A loop proline sits beside an exposed β-strand on the target, the tRNA threonylcarbamoyladenosine biosynthesis protein TsaE from Rhodocyclales. The starting design, a 93-residue minibinder, rests against both.

Target sequence: MRTFLPDEQSTLDAGSAIANLIRGAALFRPPGFQIRLVGDLGAGKTTLVRGVLRGLGYLGRVKSPTYPLLETYHVDSVTVAHFDLYRLEAPSGFAEAGFEEVFAGEGIRFVEWPDRAGSLLPPADWIVTLQAQPPEGRVLDISGLTTVGCDALAALKL

Starting binder sequence: DDLRPFYTVVMMLPGFLLRMEIWYEPSDGSSGSSIDPNTRFFVRLRYRIRTEDYEIDIDDDGLSAEEFLDRVYDQAEELLERFRRELEEEAQQ

The predicted pose of the binder on its target:
């Protein structure tokens, strides 16, 4: 699936549509669902995750720290894990932080900069690519990698 | 029924790992899970500096949820920033 997002609000709205799918198809049930986010800095990856969290009903916002590797949210019985691995120096740090167990059981996992984890990152259900398209738009591309991922993608309504 | 933190943050530098968990405490005998003026928060900081582990629980001290979370976030970032300065000083030697 490929679509154009003309501005930041449309990126937030795409996140809200993904949230509706997560809830409607219960993608958070074990074994959970992994979405890898690919794109340059500023391409809208974090904005998309914010749209998902708002769509799930997360109304609180704690200030983002300077160096988060993982933020986990529990909203309406859904666990959302948001990894930003940009500052992860080596794949061994992924194991040392106990991140592998986050992918066991229920939950939705968003992973920014997935290559930083090397082979320790489990296979994804979706790859989401955001590519900036000036002046303020971006192209969103979603690929399903598993049967569950492909079925979910076929049900997505942007 | 199941108690779990509603928000968790993990931060890492070489030789430093910090996990911050933000919890609601049950209100005074009510079985409600909603947040009200009687609902208390606490933060659990688990951190490792090189090979030594630490754990601190911080109660909300009567602050609003936003004020408490802001204060604890600032404390966690101060710990991380102090350790980063130590790493930079060691690299200059």
């Amino acid at each position: 699936m490929r679509t154009f997002l003309p501005d930041e609000q449309s990126t937030l709205d795409a996140g809200s549509a993904i949230a509706n799918l997560i809830r409607g198809a219960a993608l958070f049930r074990p074994p959970g669902f992994q979405i890898r986010l690919v794109g340059d800095l500023g391409a809208g990856k974090t904005t998309l995750v914010r749209g998902v969290l708002r769509g799930l009903g997360y109304l609180g916002r704690v200030k983002s720290p300077t160096y988060p590797l993982l933020e986990t949210y529990h909203v309406d019985s859904v666990t959302v894990a948001h990894f930003d691995l940009y500052r992860l120096e080596a794949p061994s740090g992924f194991a040392e932080a106990g991140f592998e167990e986050v992918f066991a059981g229920e939950g939705i996992r968003f992973v920014e900069w997935p290559d930083r984890a090397g082979s320790l990152l489990p296979p994804a259900d979706w790859i989401v690519t955001l590519q900036a398209q000036p002046p303020e738009g971006r192209v969103l591309d979603i690929s399903g990698l598993t049967t569950v991922g492909c079925d979910a993608l076929a049900a997505l309504k942007l | 029924d199941d108690l779990r933190p509603f928000y968790t943050v993990v931060m890492m530098l070489p030789g430093f790992l910090l996990r911050m968990e933000i919890w609601y405490e049950p209100s005074d005998g009510s079985s409600g899970s909603s947040i009200d003026p009687n609902t208390r928060f606490f933060v659990r900081l688990r951190y490792r500096i090189r090979t030594e582990d630490y754990e601190i629980d911080i109660d909300d001290d009567g602050l609003s949820a936003e004020e408490f979370l802001d204060r604890v976030y600032d404390q966690a970032e101060e710990l991380l920033e102090r350790f980063r300065r130590e790493l930079e000083e060691e690299a200059q030697q």

The binder's first strand pairs with the target strand running from L69 to H74, while its helix covers that proline, target P65. All structures and binding effects described here are inferred by computation, not observed in experiments. Each trial alters the parent, meaning the best design so far.

## Trial 1: Leucine and glutamate

What do F6→L and M12→E do to the starting binder? Predicted affinity falls sharply, and no reliable binding pose emerges. In the parent, binder F6 pairs through its backbone with target H74, and binder M12 nestles among target L69, G93, E96 and A97. Glutamate would bring a negative charge into this partly nonpolar patch, close to target E96, though either substitution could be responsible.

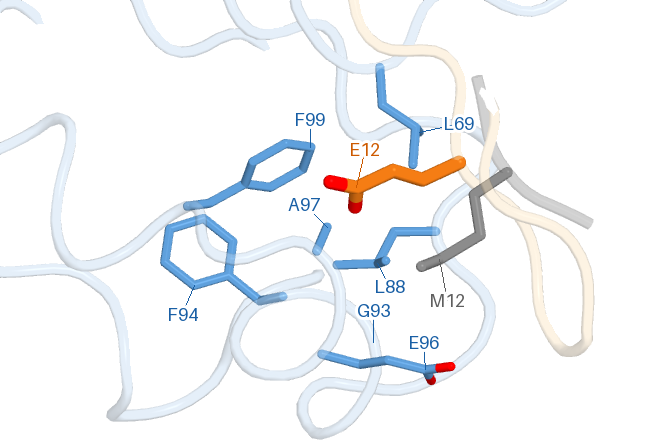
M12→E laid onto the parent's pose, with the old side chain gray, the new one orange and target residues, including L69, E96 and A97, blue. Each close-up shows one of several predicted models, with close polar atoms joined by dashes; only those that persist from model to model count as bonds in the text.

## Trial 2: Tryptophan and aspartate

How do F6→W and M12→D fare? The pair is strongly disfavored by the calculation, which cannot place the binder with confidence. Aspartate probably suits the patch around target L69 and E96 as poorly as glutamate, but the bulky tryptophan near target H74 may also contribute.

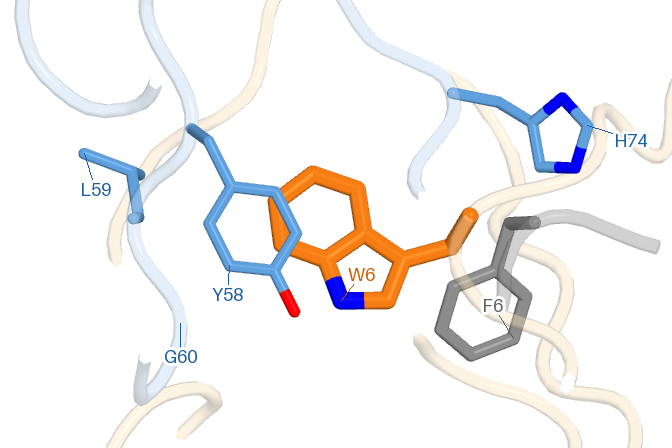
F6→W beside target Y58, L59, G60 and H74.

## Trial 3: A charge on the helix

What follows from L80→E? The variant is predicted to bind far more weakly. Binder L80 lies against target Y67 in the parent, whereas the variant has no dependable pose. A carboxylate is probably a poor replacement for leucine against an aromatic ring.

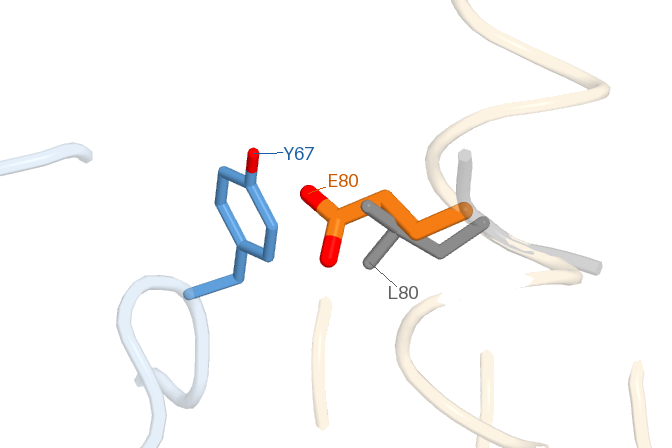
L80→E next to target Y67.

## Trial 4: Threonine and leucine

What happens with V10→T and M12→L? Predicted affinity decreases. Binder T10 keeps the backbone hydrogen bonds to target L69 and L70 and the contact with F99, but loses valine's packing against L70. Binder L12 still meets target L69 and G93, but not E96 or A97. Added polarity, shorter reach or both may be costly.

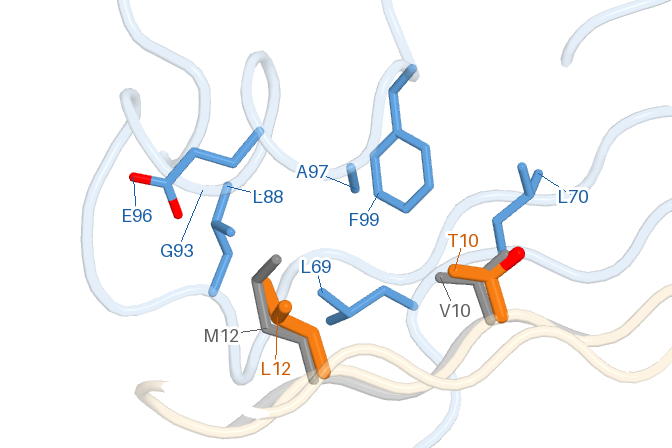
M12→L and V10→T among target L69, L70, G93, A97 and F99.

## Trial 5: Two shorter side chains

And if M12→L comes with E77→D? This design is inferior by the score. Binder L12 again misses target E96 and A97. Binder D77 preserves glutamate's contact with target P65 and its hydrogen bond to the T66 backbone, but binder L80 leaves target Y67. The recurring leucine is a suspect, although it is never tested alone.

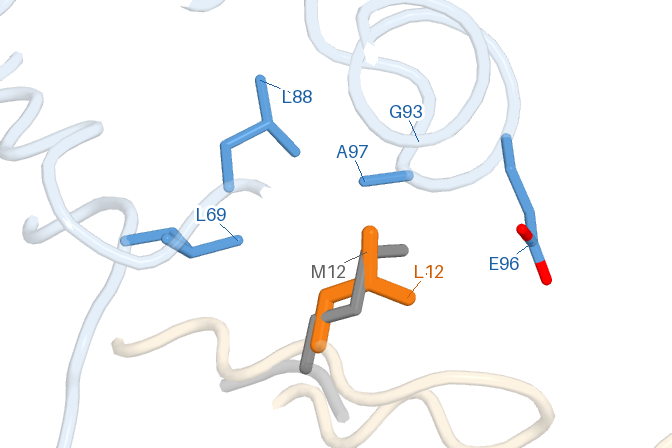
M12→L near target L69, G93, E96 and A97.

## Trial 6: Alanine in the strand

What does V9→A do? Predicted affinity rises, and the variant becomes the parent. Binder V9 sits against target P65, whereas alanine only grazes target P68, L70 and E71. These contacts do not explain the gain, though removing a β-branched side chain may let the strand settle differently.

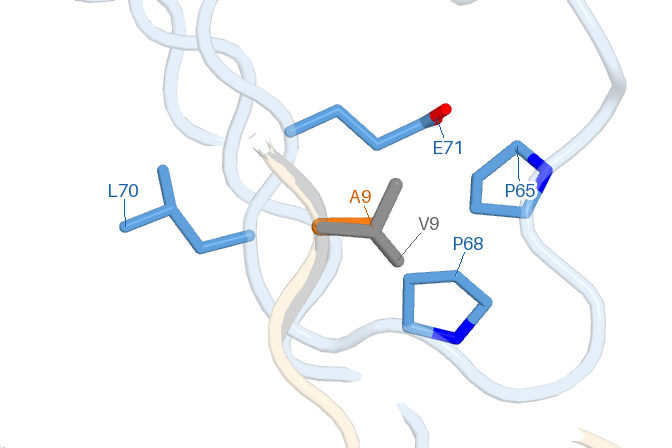
V9→A with target P65, P68, L70 and E71.

## Trial 7: Rearranged charges

How does this parent respond to M12→R, Y73→E and E77→M? Predicted affinity falls steeply, and the pose becomes uncertain. In the parent, binder M12 touches target L69 and G93, binder Y73 leans on target K63, and binder E77 has no lasting partner. Placing charges at the two packing positions is a plausible cause, but the effects cannot be separated.

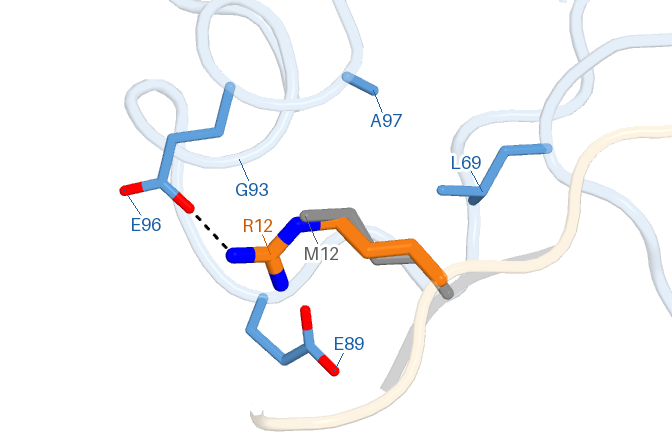
M12→R near target L69, E89, G93 and E96.

## Trial 8: Proline and phenylalanine

What comes of L17→P with Y73→F? The design is predicted to bind more tightly, and both substitutions are carried forward. Binder P17 touches target A97 as leucine does, but the pose shifts, and the ring at binder position 73, now without its hydroxyl, moves from target K63 to G60 and R61. Binder L69 gains contact with target L59, while target R61 gains a backbone hydrogen bond with binder D70 and a salt bridge with binder D74.

In exchange, binder R4 loses its bonds to target T79 and E106, and binder M12 leaves target G93. The new helix contacts may outweigh these losses, but neither substitution can be credited alone.

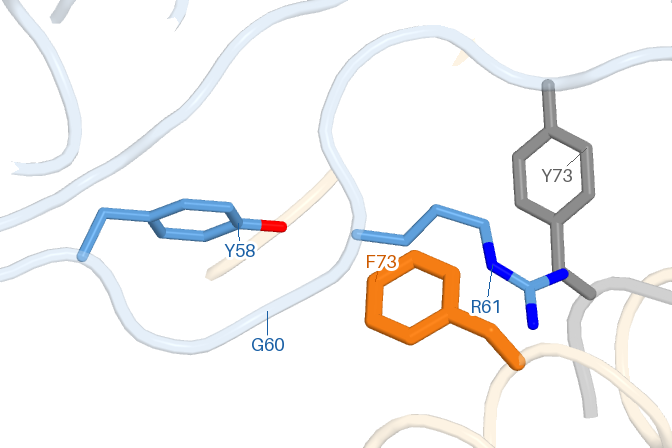
Y73→F beside target Y58, G60 and R61, with the old binder laid onto the new pose.

## Trial 9: A larger ring

What about F73→W? Predicted affinity decreases. Tryptophan keeps the contacts with target G60 and R61 and adds Y58, so the contacts offer no clear reason. Touching more of the target need not mean fitting it better.

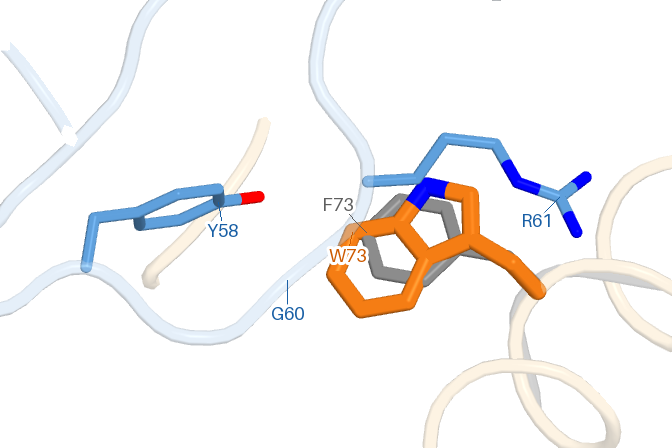
F73→W with target Y58, G60 and R61.

## Trial 10: Alanine in the helix

What is the effect of E77→A? It is disfavored by the calculation. In the shifted pose, binder E77 forms a salt bridge with target R61, hydrogen-bonds to S64 and rests on P65. Alanine merely brushes target T66, suggesting that glutamate's charge and reach matter here.

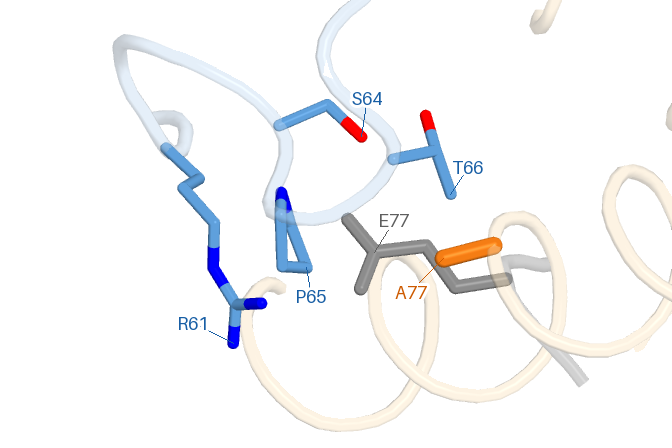
E77→A near target R61, S64, P65 and T66.

## Trial 11: Along the first strand

How do F6→Y, T8→S and A9→L fare together? Predicted affinity increases, and all three enter the parent. Binder Y6 keeps the backbone pairing with target H74, and adds packing against Y58 and a hydrogen bond to the G60 backbone. Binder S8 and L9 retain their predecessors' partners, target T72 and P68 respectively.

Elsewhere, binder P5 gains contact with target H74, binder E77 loses its bond to target S64, and binder L80 leaves target T66. Tyrosine's added hydroxyl is a plausible source of the gain, but this trial does not isolate it.

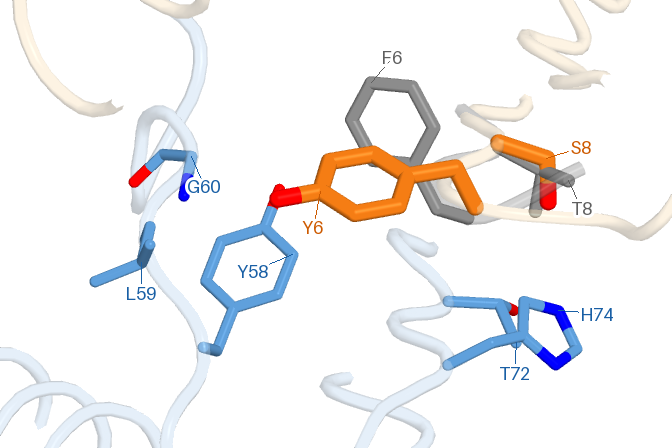
F6→Y and T8→S alongside target Y58, G60, T72 and H74.

## Trial 12: Strand and helix together

What do S8→P, V10→I and E66→D bring? The result is far inferior by the score, with no trustworthy pose. In the parent, binder S8 pairs with the backbone of target T72, binder V10 fits against target L70 and F99, and binder E66 touches target L59. Proline lacks an amide hydrogen and probably disrupts the strand pairing, though the other substitutions may contribute.

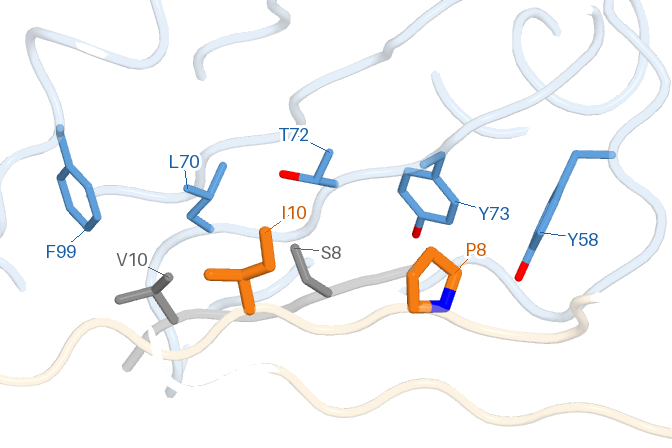
V10→I and S8→P near target L70, T72 and F99.

## Trial 13: Positions 5, 6 and 9

Where do P5→L, Y6→G and L9→A lead? The variant is predicted to bind much more weakly. Binder G6 still pairs with target H74 but loses Y58 and G60. Binder L5 and A9 only skim target H74 and P68 respectively, and packing is lost between binder M11 and target T66 and between binder E77 and target R61. Glycine's flexibility may compound these losses.

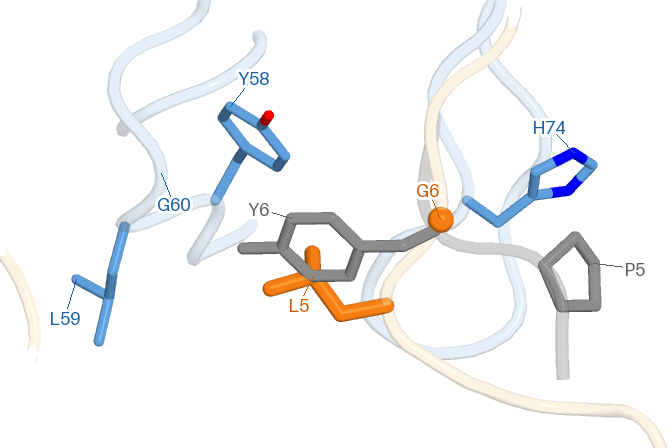
Y6→G and P5→L by target Y58, G60 and H74.

## Trial 14: Farther along the helix

Does L87→V make a difference? Predicted affinity is essentially unchanged, and the parent stays. Neither side chain makes lasting contact with the target, which probably explains the tolerance.

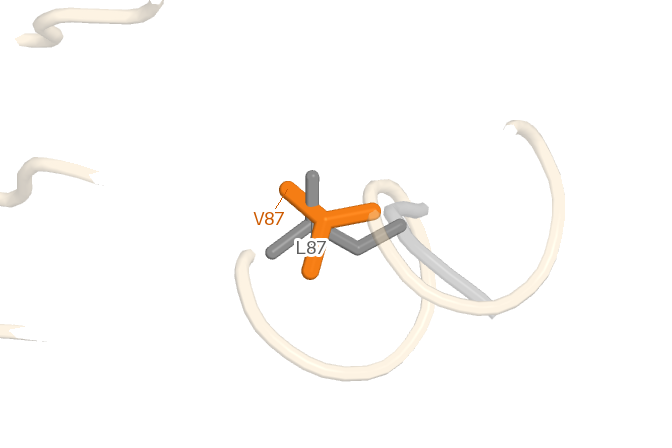
L87→V, with no target residue close enough to be drawn.

## Trial 15: Both strands

What results from L9→A, V10→T and W23→K? The variant is about level by the score and is not adopted. Binder A9 still meets target P68, binder T10 loses packing on target L70, and binder position 23 has no steady target partner either way. Binder Y6 switches its hydrogen bond from target G60 to Y58, and binder E77 regains target S64. These bonds may offset the losses, which include binder M11's contact with target T66 and binder D70's backbone bond to target R61.

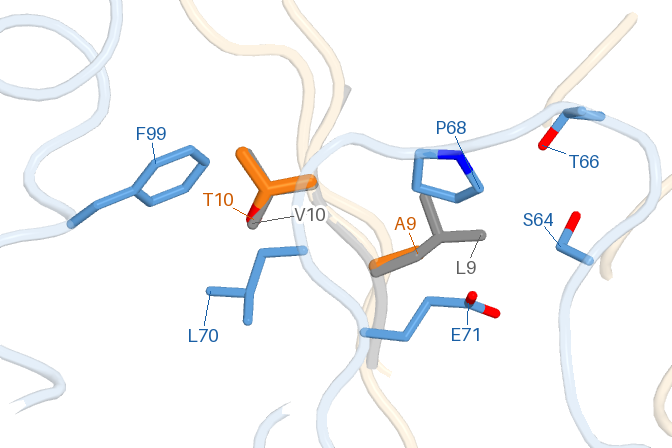
V10→T and L9→A among target P68, L70, E71 and F99.

## Trial 16: Loop and strand

How does V10→T fare alongside D2→P? Predicted affinity falls. Neither residue at binder position 2 engages the target, and binder T10 again gives up packing on target L70. Binder R4 picks up target H74, T79 and E106, while binder P5 and M11 lose target H74 and T66 respectively. Given the previous trial, any cost of threonine seems to depend on the accompanying substitutions.

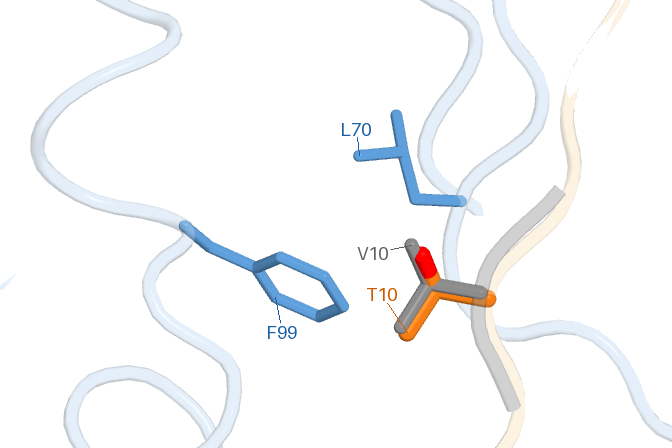
V10→T beside target L70 and F99.

## Trial 17: Threonine at position 6

What does Y6→T do alone? The binder is predicted to bind more weakly. Backbone pairing with target H74 survives, but the contacts with target Y58 and G60 disappear. Binder P5 also leaves target H74, and binder E77 trades packing on target R61 for a hydrogen bond to S64. Tyrosine's side chain thus appears to add something beyond strand pairing.

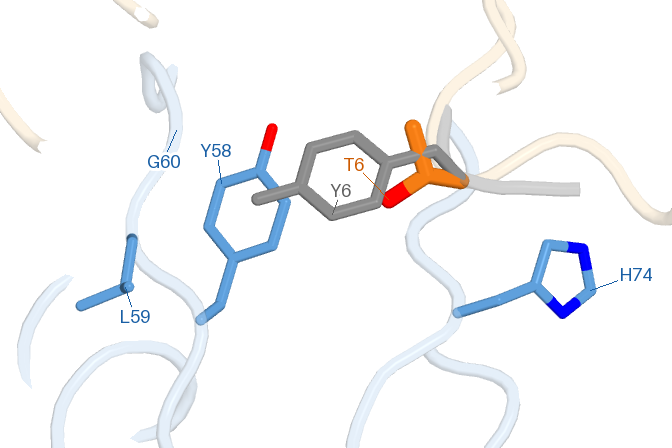
Y6→T near target Y58, L59, G60 and H74.

## The resulting design

Which design is best overall? It is the one from trial 11, far superior to the start by the score and with a confidently predicted interface. Relative to the start, it carries F6→Y, T8→S, V9→L, L17→P and Y73→F.

Final binder sequence: DDLRPYYSLVMMLPGFPLRMEIWYEPSDGSSGSSIDPNTRFFVRLRYRIRTEDYEIDIDDDGLSAEEFLDRVFDQAEELLERFRRELEEEAQQ

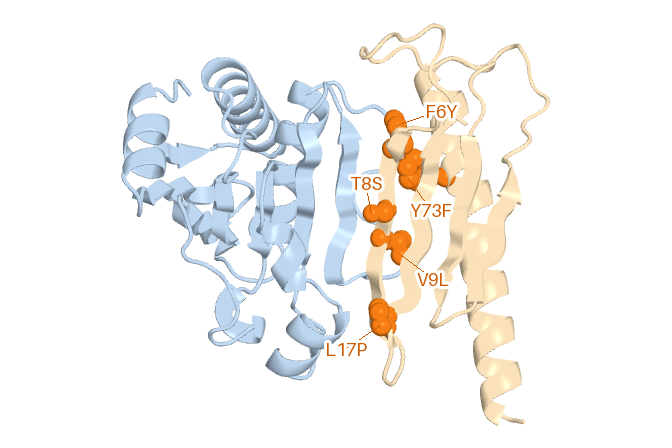
The final complex, with the target pale blue, the binder pale orange and side chains that differ from the start as orange spheres.

What does this target want from a binder? The predictions favor a strand whose positions 6, 8 and 10 pair with the target backbone from L69 to H74. Along it, they favor tyrosine at 6 to reach target Y58 and G60, valine at 10 against target L70 and F99, and methionine at 12 against target L69 and A97. Binder position 9 accommodates alanine or leucine. On the binder's helix, they favor phenylalanine at 73 over target G60 and R61, with acidic side chains at 70, 74 and 77 surrounding that arginine.

The predictions argue against threonine at binder position 6, tryptophan at 73, alanine at 77 and, at least in the starting pose, glutamate at 80. Charge at 12, proline at 8 and glycine at 6 also look best avoided, although each is tested only alongside other substitutions.